The target is a bacterial DM2 domain-containing protein: MAAKKKSRKSAAKKKGGAKRKPNAAFMKPMQPSAALGAVIGGNPMPRTEVTKKIWGYIKRNGLQDSKNRRMINADDKLKEVFGGKRQVSMFEMTKLVNKHLK

The starting antibody Fv, numbered sequentially along each chain: VH: QVQLVQSGAEVKKPGSSVKVSCKASGYSLLQSAINWVRQAPGQGLEYLGIIAPFIGFTNYNEKFKGRVTITADKSTSTAYMELSSLRSEDTAVYYCARKLFSITSDDYGFDVWGQGTMVTVSS VL: DVVMTQSPLSLPVTLGQPASISCRSSQSLVTSNGINLLYWFQQRPGQSPRRLIYQASNRSSGVPDRFSGSGSGTDFTLKISRVEAEDVGVYYCMQDMHDPPTFGQGTKLEIK

A model of the two together, with the target as the first chain:
């Protein structure tokens, strides 16, 4: 399924340089849900800023697992964002957070 | 095509350092983490570490005790692995492997591997 | 480090017959959400590893449906329902629950 259709088109635009530009979808301001807004603020912001703010929150609140720093242990606020999950990988978190942006 | 293209084979003397590059093609390195794994001739796979440049995250296998340094250059979409104080036991093929920050998939990594870089350490 | 033990280490199989590879971990690979962070890779001769299975049972895109993964906790299995000539290679399990990620020793599948 995932390999069949991708949102990216790699044609001529990507040939031009050593640096790849961020996808426009990552720069589009997105509206956080109430649950996500409780963690990062409710103002519209691009996905890049959402990720930056969530990592700031995680670091300030010591939410990385001490034995596996790639895992995030949710506090009560993040648990709402994580769909009730208490622990997720930092990579799964990206998908879960996306469900809270419109 | 999504690809990870690694630098060419290297022959090194004990005590020196090697720096292997891994260039992302067909997608932005800023959307992923890059893992590094090695395989000694005729042996299994051994994990070295990970970099996620977008969030400023690195993590290393403690077995290498500060001999490994993983970095990335966002402007060139290239990750680097440097191994210092080389020993003969460091002779191996070194691989980079992608772990994507996916917003649409449950697929959590090691889905795309580089072609490998042979590093030979000989006295 | 979590020890991943594969069995068998050498697996000669007749074309068209099933194959089964066991992987056991020294610690549980289950997250608090019930997800097993166990992966299977295939390495054909002279090639890079290729991911077959993620999270114990999910087949990667482009992997034939004759490959399946199962198991939970500490005991996992990769099955090939009918072995084909292109399946020759070494198969590795890997855990990503505990730091550092660790691999099994590998299972060399060959056609007898």
């Amino acid at each position: 399924m995932a390999a069949k259709k991708k949102s990216r088109k790699s044609a001529a635009k990507k040939k031009g340089g050593a640096k790849r530009k961020p996808n426009a979808a990552f720069m589009k301001p997105m509206q956080p849900s109430a649950a996500l807004g409780a963690v990062i603020g409710g103002n519209p912001m691009p996905r890049t800023e959402v990720t930056k703010k969530i990592w700031g929150y995680i670091k300030r609140n010591g939410l990385q697992d001490s034995k596996n720093r790639r895992m995030i242990n949710a506090d009560d606020k993040l648990k709402e964002v994580f769909g009730g999950k208490r622990q997720v990988s930092m990579f799964e978190m990206t998908k879960l957070v996306n469900k809270h942006l419109k | 095509q999504v690809q990870l293209v690694q630098s060419g084979a290297e022959v090194k003397k004990p005590g020196s350092s090697v720096k292997v590059s891994c260039k992302a093609s067909g997608y932005s390195l800023l959307q992923s983490a890059i893992n590094w794994v090695r395989q000694a001739p005729g042996q299994g796979l051994e994990y070295l570490g990970i970099i996620a440049p977008f969030i400023g995250f690195t993590n290393y296998n403690e077995k290498f005790k500060g001999r490994v340094t993983i970095t990335a250059d966002k402007s060139t979409s290239t990750a680097y692995m440097e191994l210092s104080s080389l020993r003969s036991e460091d002779t191996a093929v070194y691989y980079c492997a992608r772990k994507l920050f996916s917003i649409t998939s449950d697929d959590y990594g090691f889905d795309v591997w580089g072609q490998g870089t042979m590093v030979t350490v000989s006295s | 480090d979590v020890v991943m033990t594969q069995s068998p280490l050498s697996l000669p199989v007749t074309l068209g017959q099933p194959a089964s590879i066991s992987c056991r971990s020294s610690q549980s690979l289950v997250t608090s959400n019930g997800i097993n962070l166990l992966y299977w890779f295939q390495q054909r001769p002279g090639q890079s590893p290729r991911r077959l299975i993620y999270q114990a049972s999910n087949r990667s895109s482009g992997v034939p449906d004759r490959f399946s993964g199962s198991g939970s906790g500490t005991d996992f299995t990769l099955k090939i329902s009918r072995v084909e000539a292109e399946d020759v290679g070494v198969y590795y399990c890997m855990q990503d629950m505990h730091d550092p990620p660790t691999f099994g020793q590998g299972t060399k599948l060959e056609i007898k």

All structures and effects described here are computed predictions, and none has been measured in the laboratory.

Problem: Heavy-chain Phe54 rests against target Thr48 and Thr51. What does changing phenylalanine 54 to leucine do?

Solution: Predicted affinity increases greatly, and this mutant becomes the parent sequence. Leucine touches target Thr51 and Lys52, while heavy-chain Ile55 loses target Met90. The smaller side chain may fit this helix better.

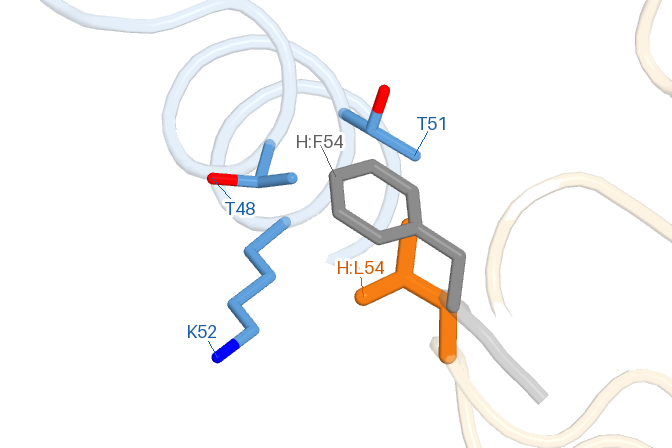
Heavy-chain phenylalanine 54 (gray) to leucine (orange), with target Thr48, Thr51 and Lys52 (blue). Only one of the repeated predictions is pictured each time, with dashes for its possible hydrogen bonds; the text goes by what most predictions agree on, which may be fewer bonds.

Problem: Heavy-chain Phe57 lies against target Arg69, Arg70 and Met90. How does phenylalanine 57 to serine fare?

Solution: It ranks far lower and is dropped. The mutant cannot be placed reliably on the target, perhaps because serine cannot replace the ring's broad nonpolar surface.

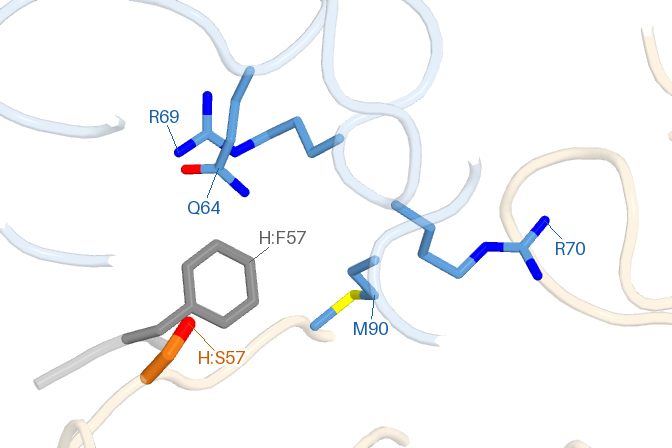
Heavy-chain phenylalanine 57 to serine, with target Arg69, Arg70 and Met90.

Problem: Heavy-chain Phe101 contacts target Met90, Phe91 and Thr94. What follows from phenylalanine 101 to leucine?

Solution: The edit is expected to hurt badly and is not kept. Leucine retains only target Phe91. Heavy-chain Ile103 picks up target Thr94, but the larger ring seems necessary to cover this helical patch.

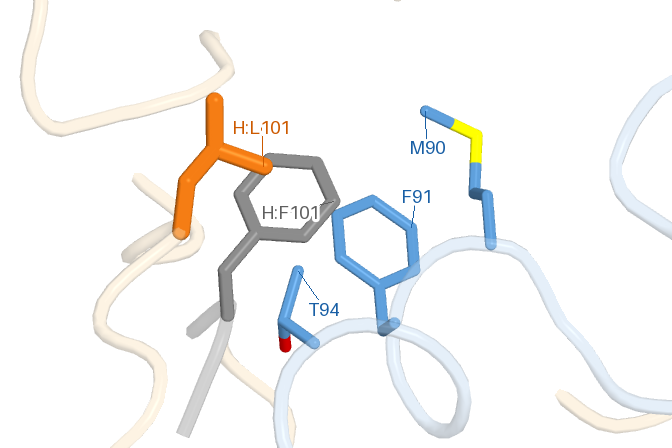
Heavy-chain phenylalanine 101 to leucine, with target Met90, Phe91 and Thr94.

Problem: Light-chain Pro101 touches Arg70 in a target loop. What about proline 101 to phenylalanine?

Solution: The predicted effect is neutral, so proline stays. The ring still touches Arg70, which loses both its salt bridge to light-chain Asp96 and its unfavorable closeness to heavy-chain Lys99. These changes may cancel.

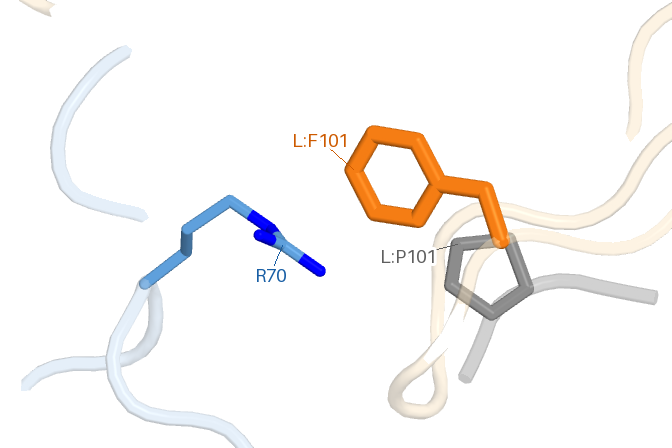
Light-chain proline 101 to phenylalanine, with target Arg70.

Problem: What happens with heavy-chain phenylalanine 57 to tyrosine, which adds a hydroxyl to the ring touching target Arg69, Arg70 and Met90?

Solution: Predicted affinity decreases, and phenylalanine stays. Tyrosine keeps target Arg70 and Met90 but trades Arg69 for Trp55. Accommodating the polar hydroxyl may seat the ring less well.

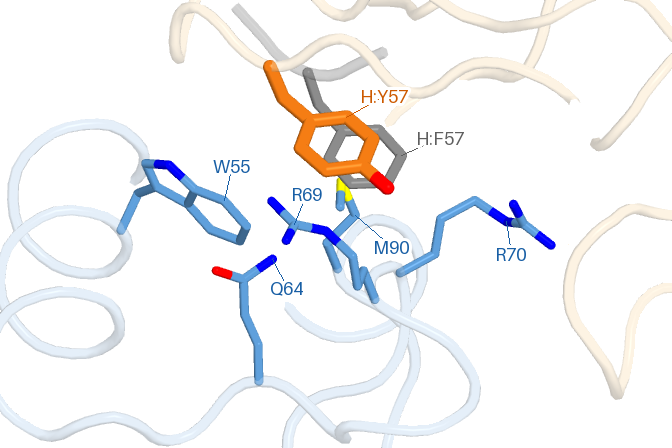
Heavy-chain phenylalanine 57 to tyrosine, with target Trp55, Arg69, Arg70 and Met90.

Problem: Light-chain proline 101 to asparagine replaces the ring beside target Arg70 with an amide. How does it compare?

Solution: It ranks about level with the parent sequence and is not adopted. Asparagine hydrogen-bonds to Arg70, which may only repay the cost of taking both groups out of water.

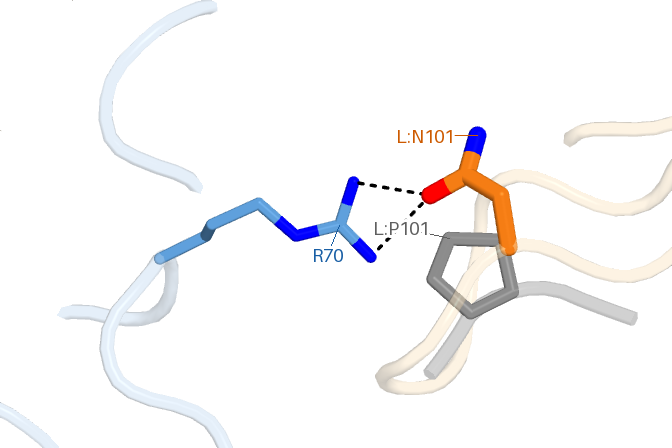
Light-chain proline 101 to asparagine, with target Arg70.

Problem: Light-chain Leu37 only grazes target Met71. What is the effect of leucine 37 to proline?

Solution: Predicted affinity is essentially unchanged, and leucine remains. Proline makes no lasting target contact, the antibody shifts, and heavy-chain Phe101 reaches target Thr51. The original contact probably contributes little.

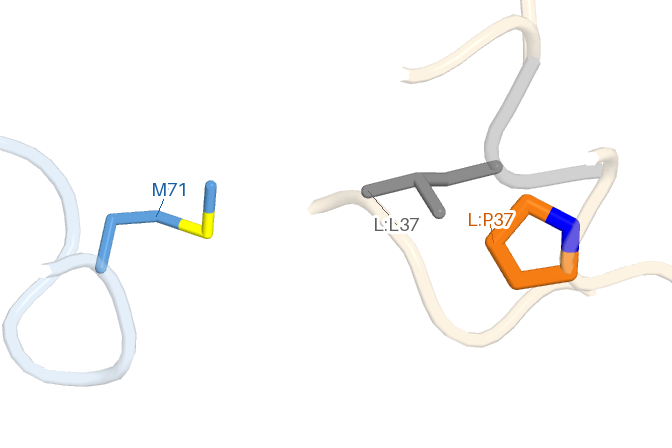
Light-chain leucine 37 to proline, with target Met71.

Problem: Light-chain proline 101 to aspartate puts a negative charge where proline meets target Arg70. What results?

Solution: The edit is predicted to stabilize the complex and joins the parent sequence. Aspartate forms a salt bridge with Arg70, which is no longer close to heavy-chain Lys99. The antibody repositions: heavy-chain Phe101 and Ile103 gain target Thr51 and Val50, respectively, and heavy-chain Ser102 makes a backbone hydrogen bond with target Thr94. The gain may owe as much to this rearrangement as to the charge.

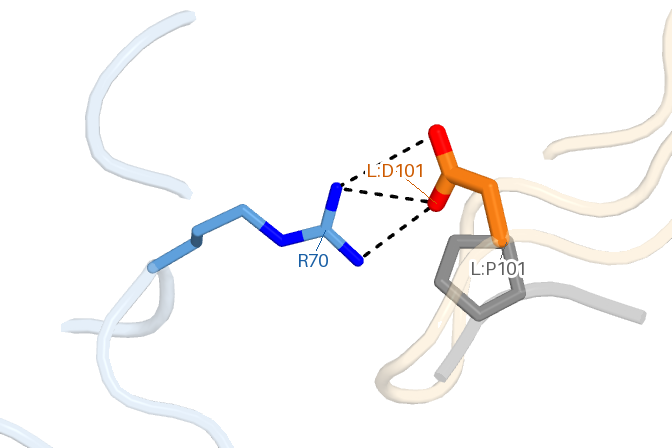
Light-chain proline 101 to aspartate, with target Arg70.

Problem: Light-chain Thr31 has no consistent contact with the target. How does threonine 31 to tyrosine rank?

Solution: It ranks higher and is carried forward. Tyrosine lies against target Met71, Val88, Ser89 and Glu92, hydrogen-bonding to Glu92 and the Ser89 backbone. Its longer reach probably explains the gain.

The antibody also shifts, bringing heavy-chain Tyr108 onto target Phe91, light-chain Met97 onto target Met71, and heavy-chain Lys99 back near target Arg70. Heavy-chain Phe101, Ser102 and Ile103 lose their respective contacts with target Thr51, Thr94 and Arg47.

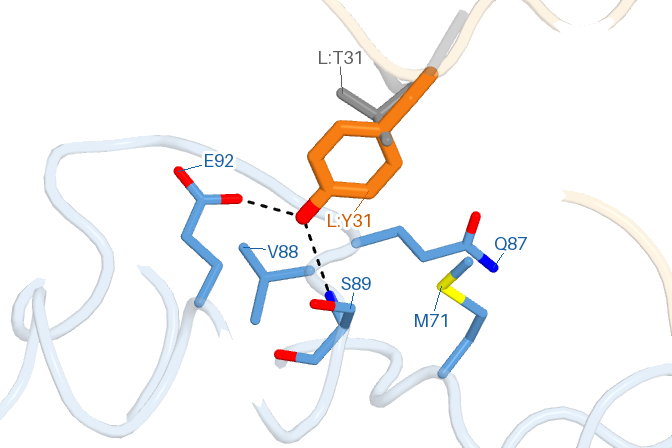
Light-chain threonine 31 to tyrosine, with target Met71, Val88, Ser89 and Glu92.

Problem: Light-chain Asp101 forms a salt bridge with target Arg70. What does aspartate 101 to serine do?

Solution: Little change is predicted, and aspartate stays. Serine hydrogen-bonds to Arg70, and heavy-chain Ile103 regains target Arg47, so the charge seems dispensable in this parent sequence. The contacts do not explain why serine matches aspartate while asparagine only matches proline.

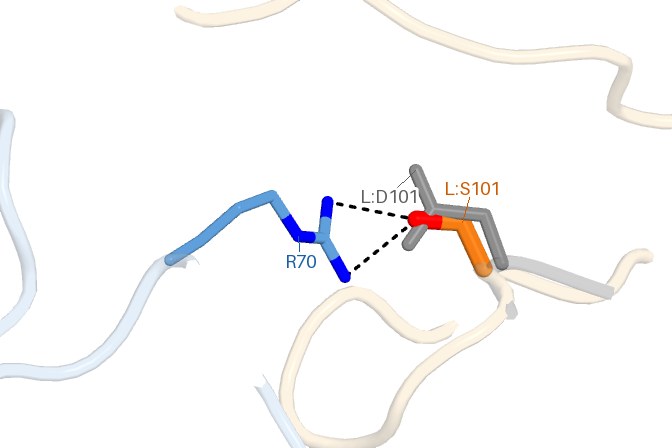
Light-chain aspartate 101 to serine, with target Arg70.

Problem: Heavy-chain Phe57 now touches target Trp55, Arg69, Arg70 and Met90. What comes of phenylalanine 57 to valine?

Solution: The predicted effect is strongly negative, and the edit is discarded. No dependable arrangement of the complex emerges. Valine is nonpolar but probably too short to span this surface.

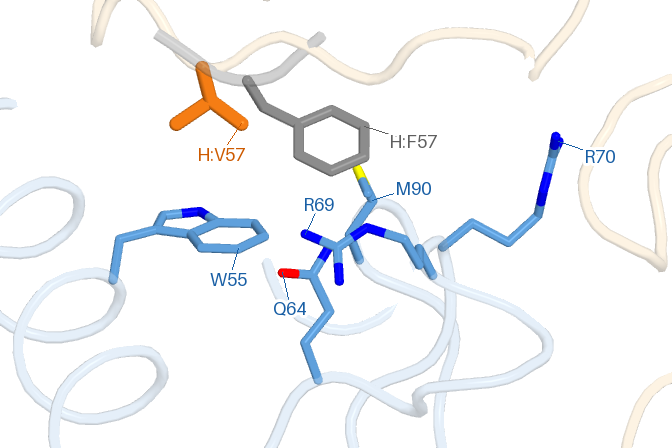
Heavy-chain phenylalanine 57 to valine, with target Trp55, Arg69, Arg70 and Met90.

Problem: Starting from those same contacts, how does heavy-chain phenylalanine 57 to arginine fare?

Solution: It is predicted to destabilize the complex severely and is not kept. Arginine touches target Trp55 and hydrogen-bonds to Gln64, but sits near target Lys59 and Arg69, which likely repel it.

As the antibody moves, heavy-chain Phe101 loses target Met90 and light-chain Asp99 loses target Asn68. New polar links, from heavy-chain Ser28 to target Asn23 and from light-chain Asp96 and Asp99 to target Arg70, apparently cannot compensate.

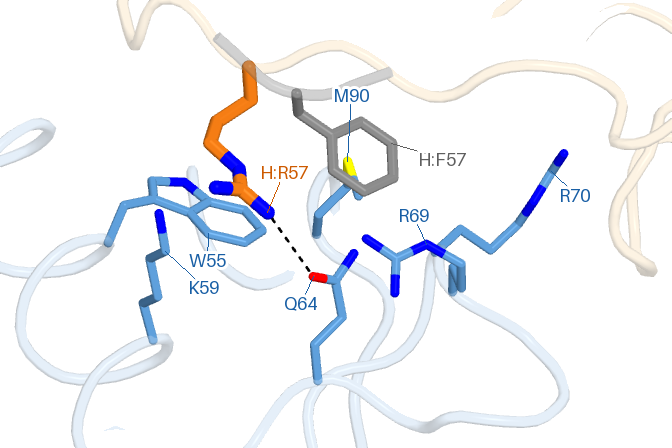
Heavy-chain phenylalanine 57 to arginine, with target Trp55, Lys59, Gln64 and Arg69.

Problem: Heavy-chain Ala52 just brushes target Met90. What about alanine 52 to valine?

Solution: The mutant ranks about the same, so alanine remains. Valine meets Met90 more fully, but the added contact seems to matter little.

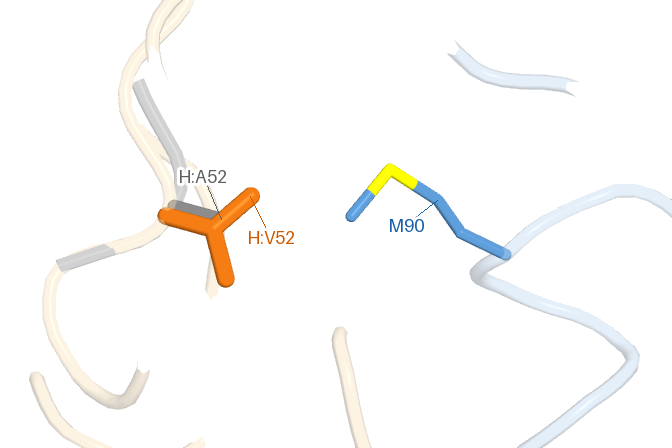
Heavy-chain alanine 52 to valine, with target Met90.

Problem: Heavy-chain Lys99 touches target Phe91 and lies near target Arg70. What follows from lysine 99 to alanine?

Solution: The edit is expected to help and enters the parent sequence. Alanine still touches Phe91, and removing the positive charge probably relieves repulsion from Arg70. Heavy-chain Ile55 gains a backbone hydrogen bond with target Lys59, and heavy-chain Ile103 reaches target Arg47.

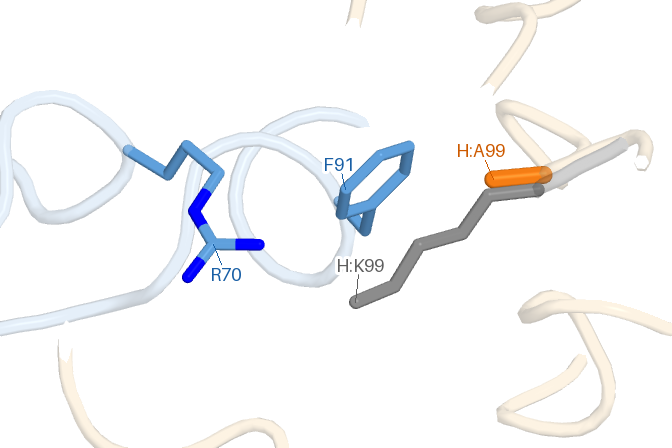
Heavy-chain lysine 99 to alanine, with target Arg70 and Phe91.

Problem: In this parent sequence, heavy-chain Phe57 contacts target Arg69, Arg70 and Met90. How does phenylalanine 57 to tyrosine compare here?

Solution: It ranks lower and is dropped. Tyrosine keeps only target Met90, again suggesting that the hydroxyl disturbs the ring's placement.

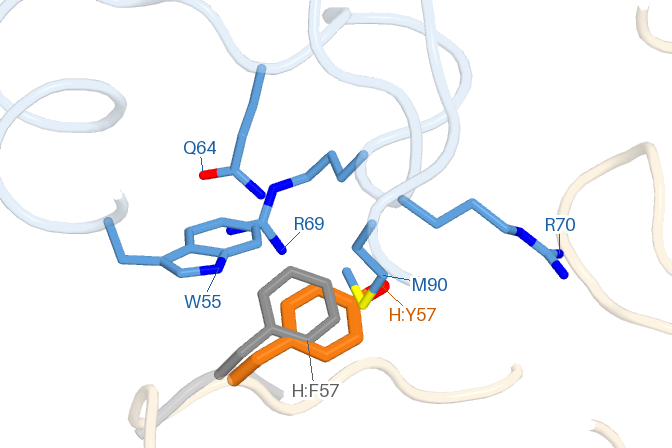
Heavy-chain phenylalanine 57 to tyrosine, with target Arg69, Arg70 and Met90.

The best variant ranks far above the start. It combines heavy-chain phenylalanine 54 to leucine and lysine 99 to alanine with light-chain threonine 31 to tyrosine and proline 101 to aspartate: VH: QVQLVQSGAEVKKPGSSVKVSCKASGYSLLQSAINWVRQAPGQGLEYLGIIAPLIGFTNYNEKFKGRVTITADKSTSTAYMELSSLRSEDTAVYYCARALFSITSDDYGFDVWGQGTMVTVSS VL: DVVMTQSPLSLPVTLGQPASISCRSSQSLVYSNGINLLYWFQQRPGQSPRRLIYQASNRSSGVPDRFSGSGSGTDFTLKISRVEAEDVGVYYCMQDMHDPDTFGQGTKLEIK

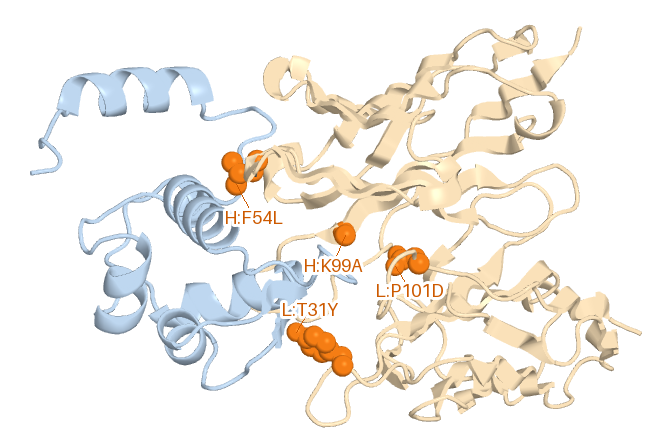
The final complex, with the target pale blue, the antibody pale orange and side chains that differ from the start as orange spheres.

Against this target, the predictions favor phenylalanine at heavy-chain 57, across target Arg69, Arg70 and Met90, and at heavy-chain 101, across target Met90, Phe91 and Thr94. They prefer leucine to phenylalanine at heavy-chain 54, and they reward a tyrosine at light-chain 31 that both covers the target's strands and forms hydrogen bonds.

Around target Arg70, they favor a small, uncharged residue at heavy-chain 99 and aspartate at light-chain 101, where serine does about as well. They weigh against positive charge at heavy-chain 57 or 99, a hydroxyl on the ring at heavy-chain 57, and smaller side chains in place of either key phenylalanine.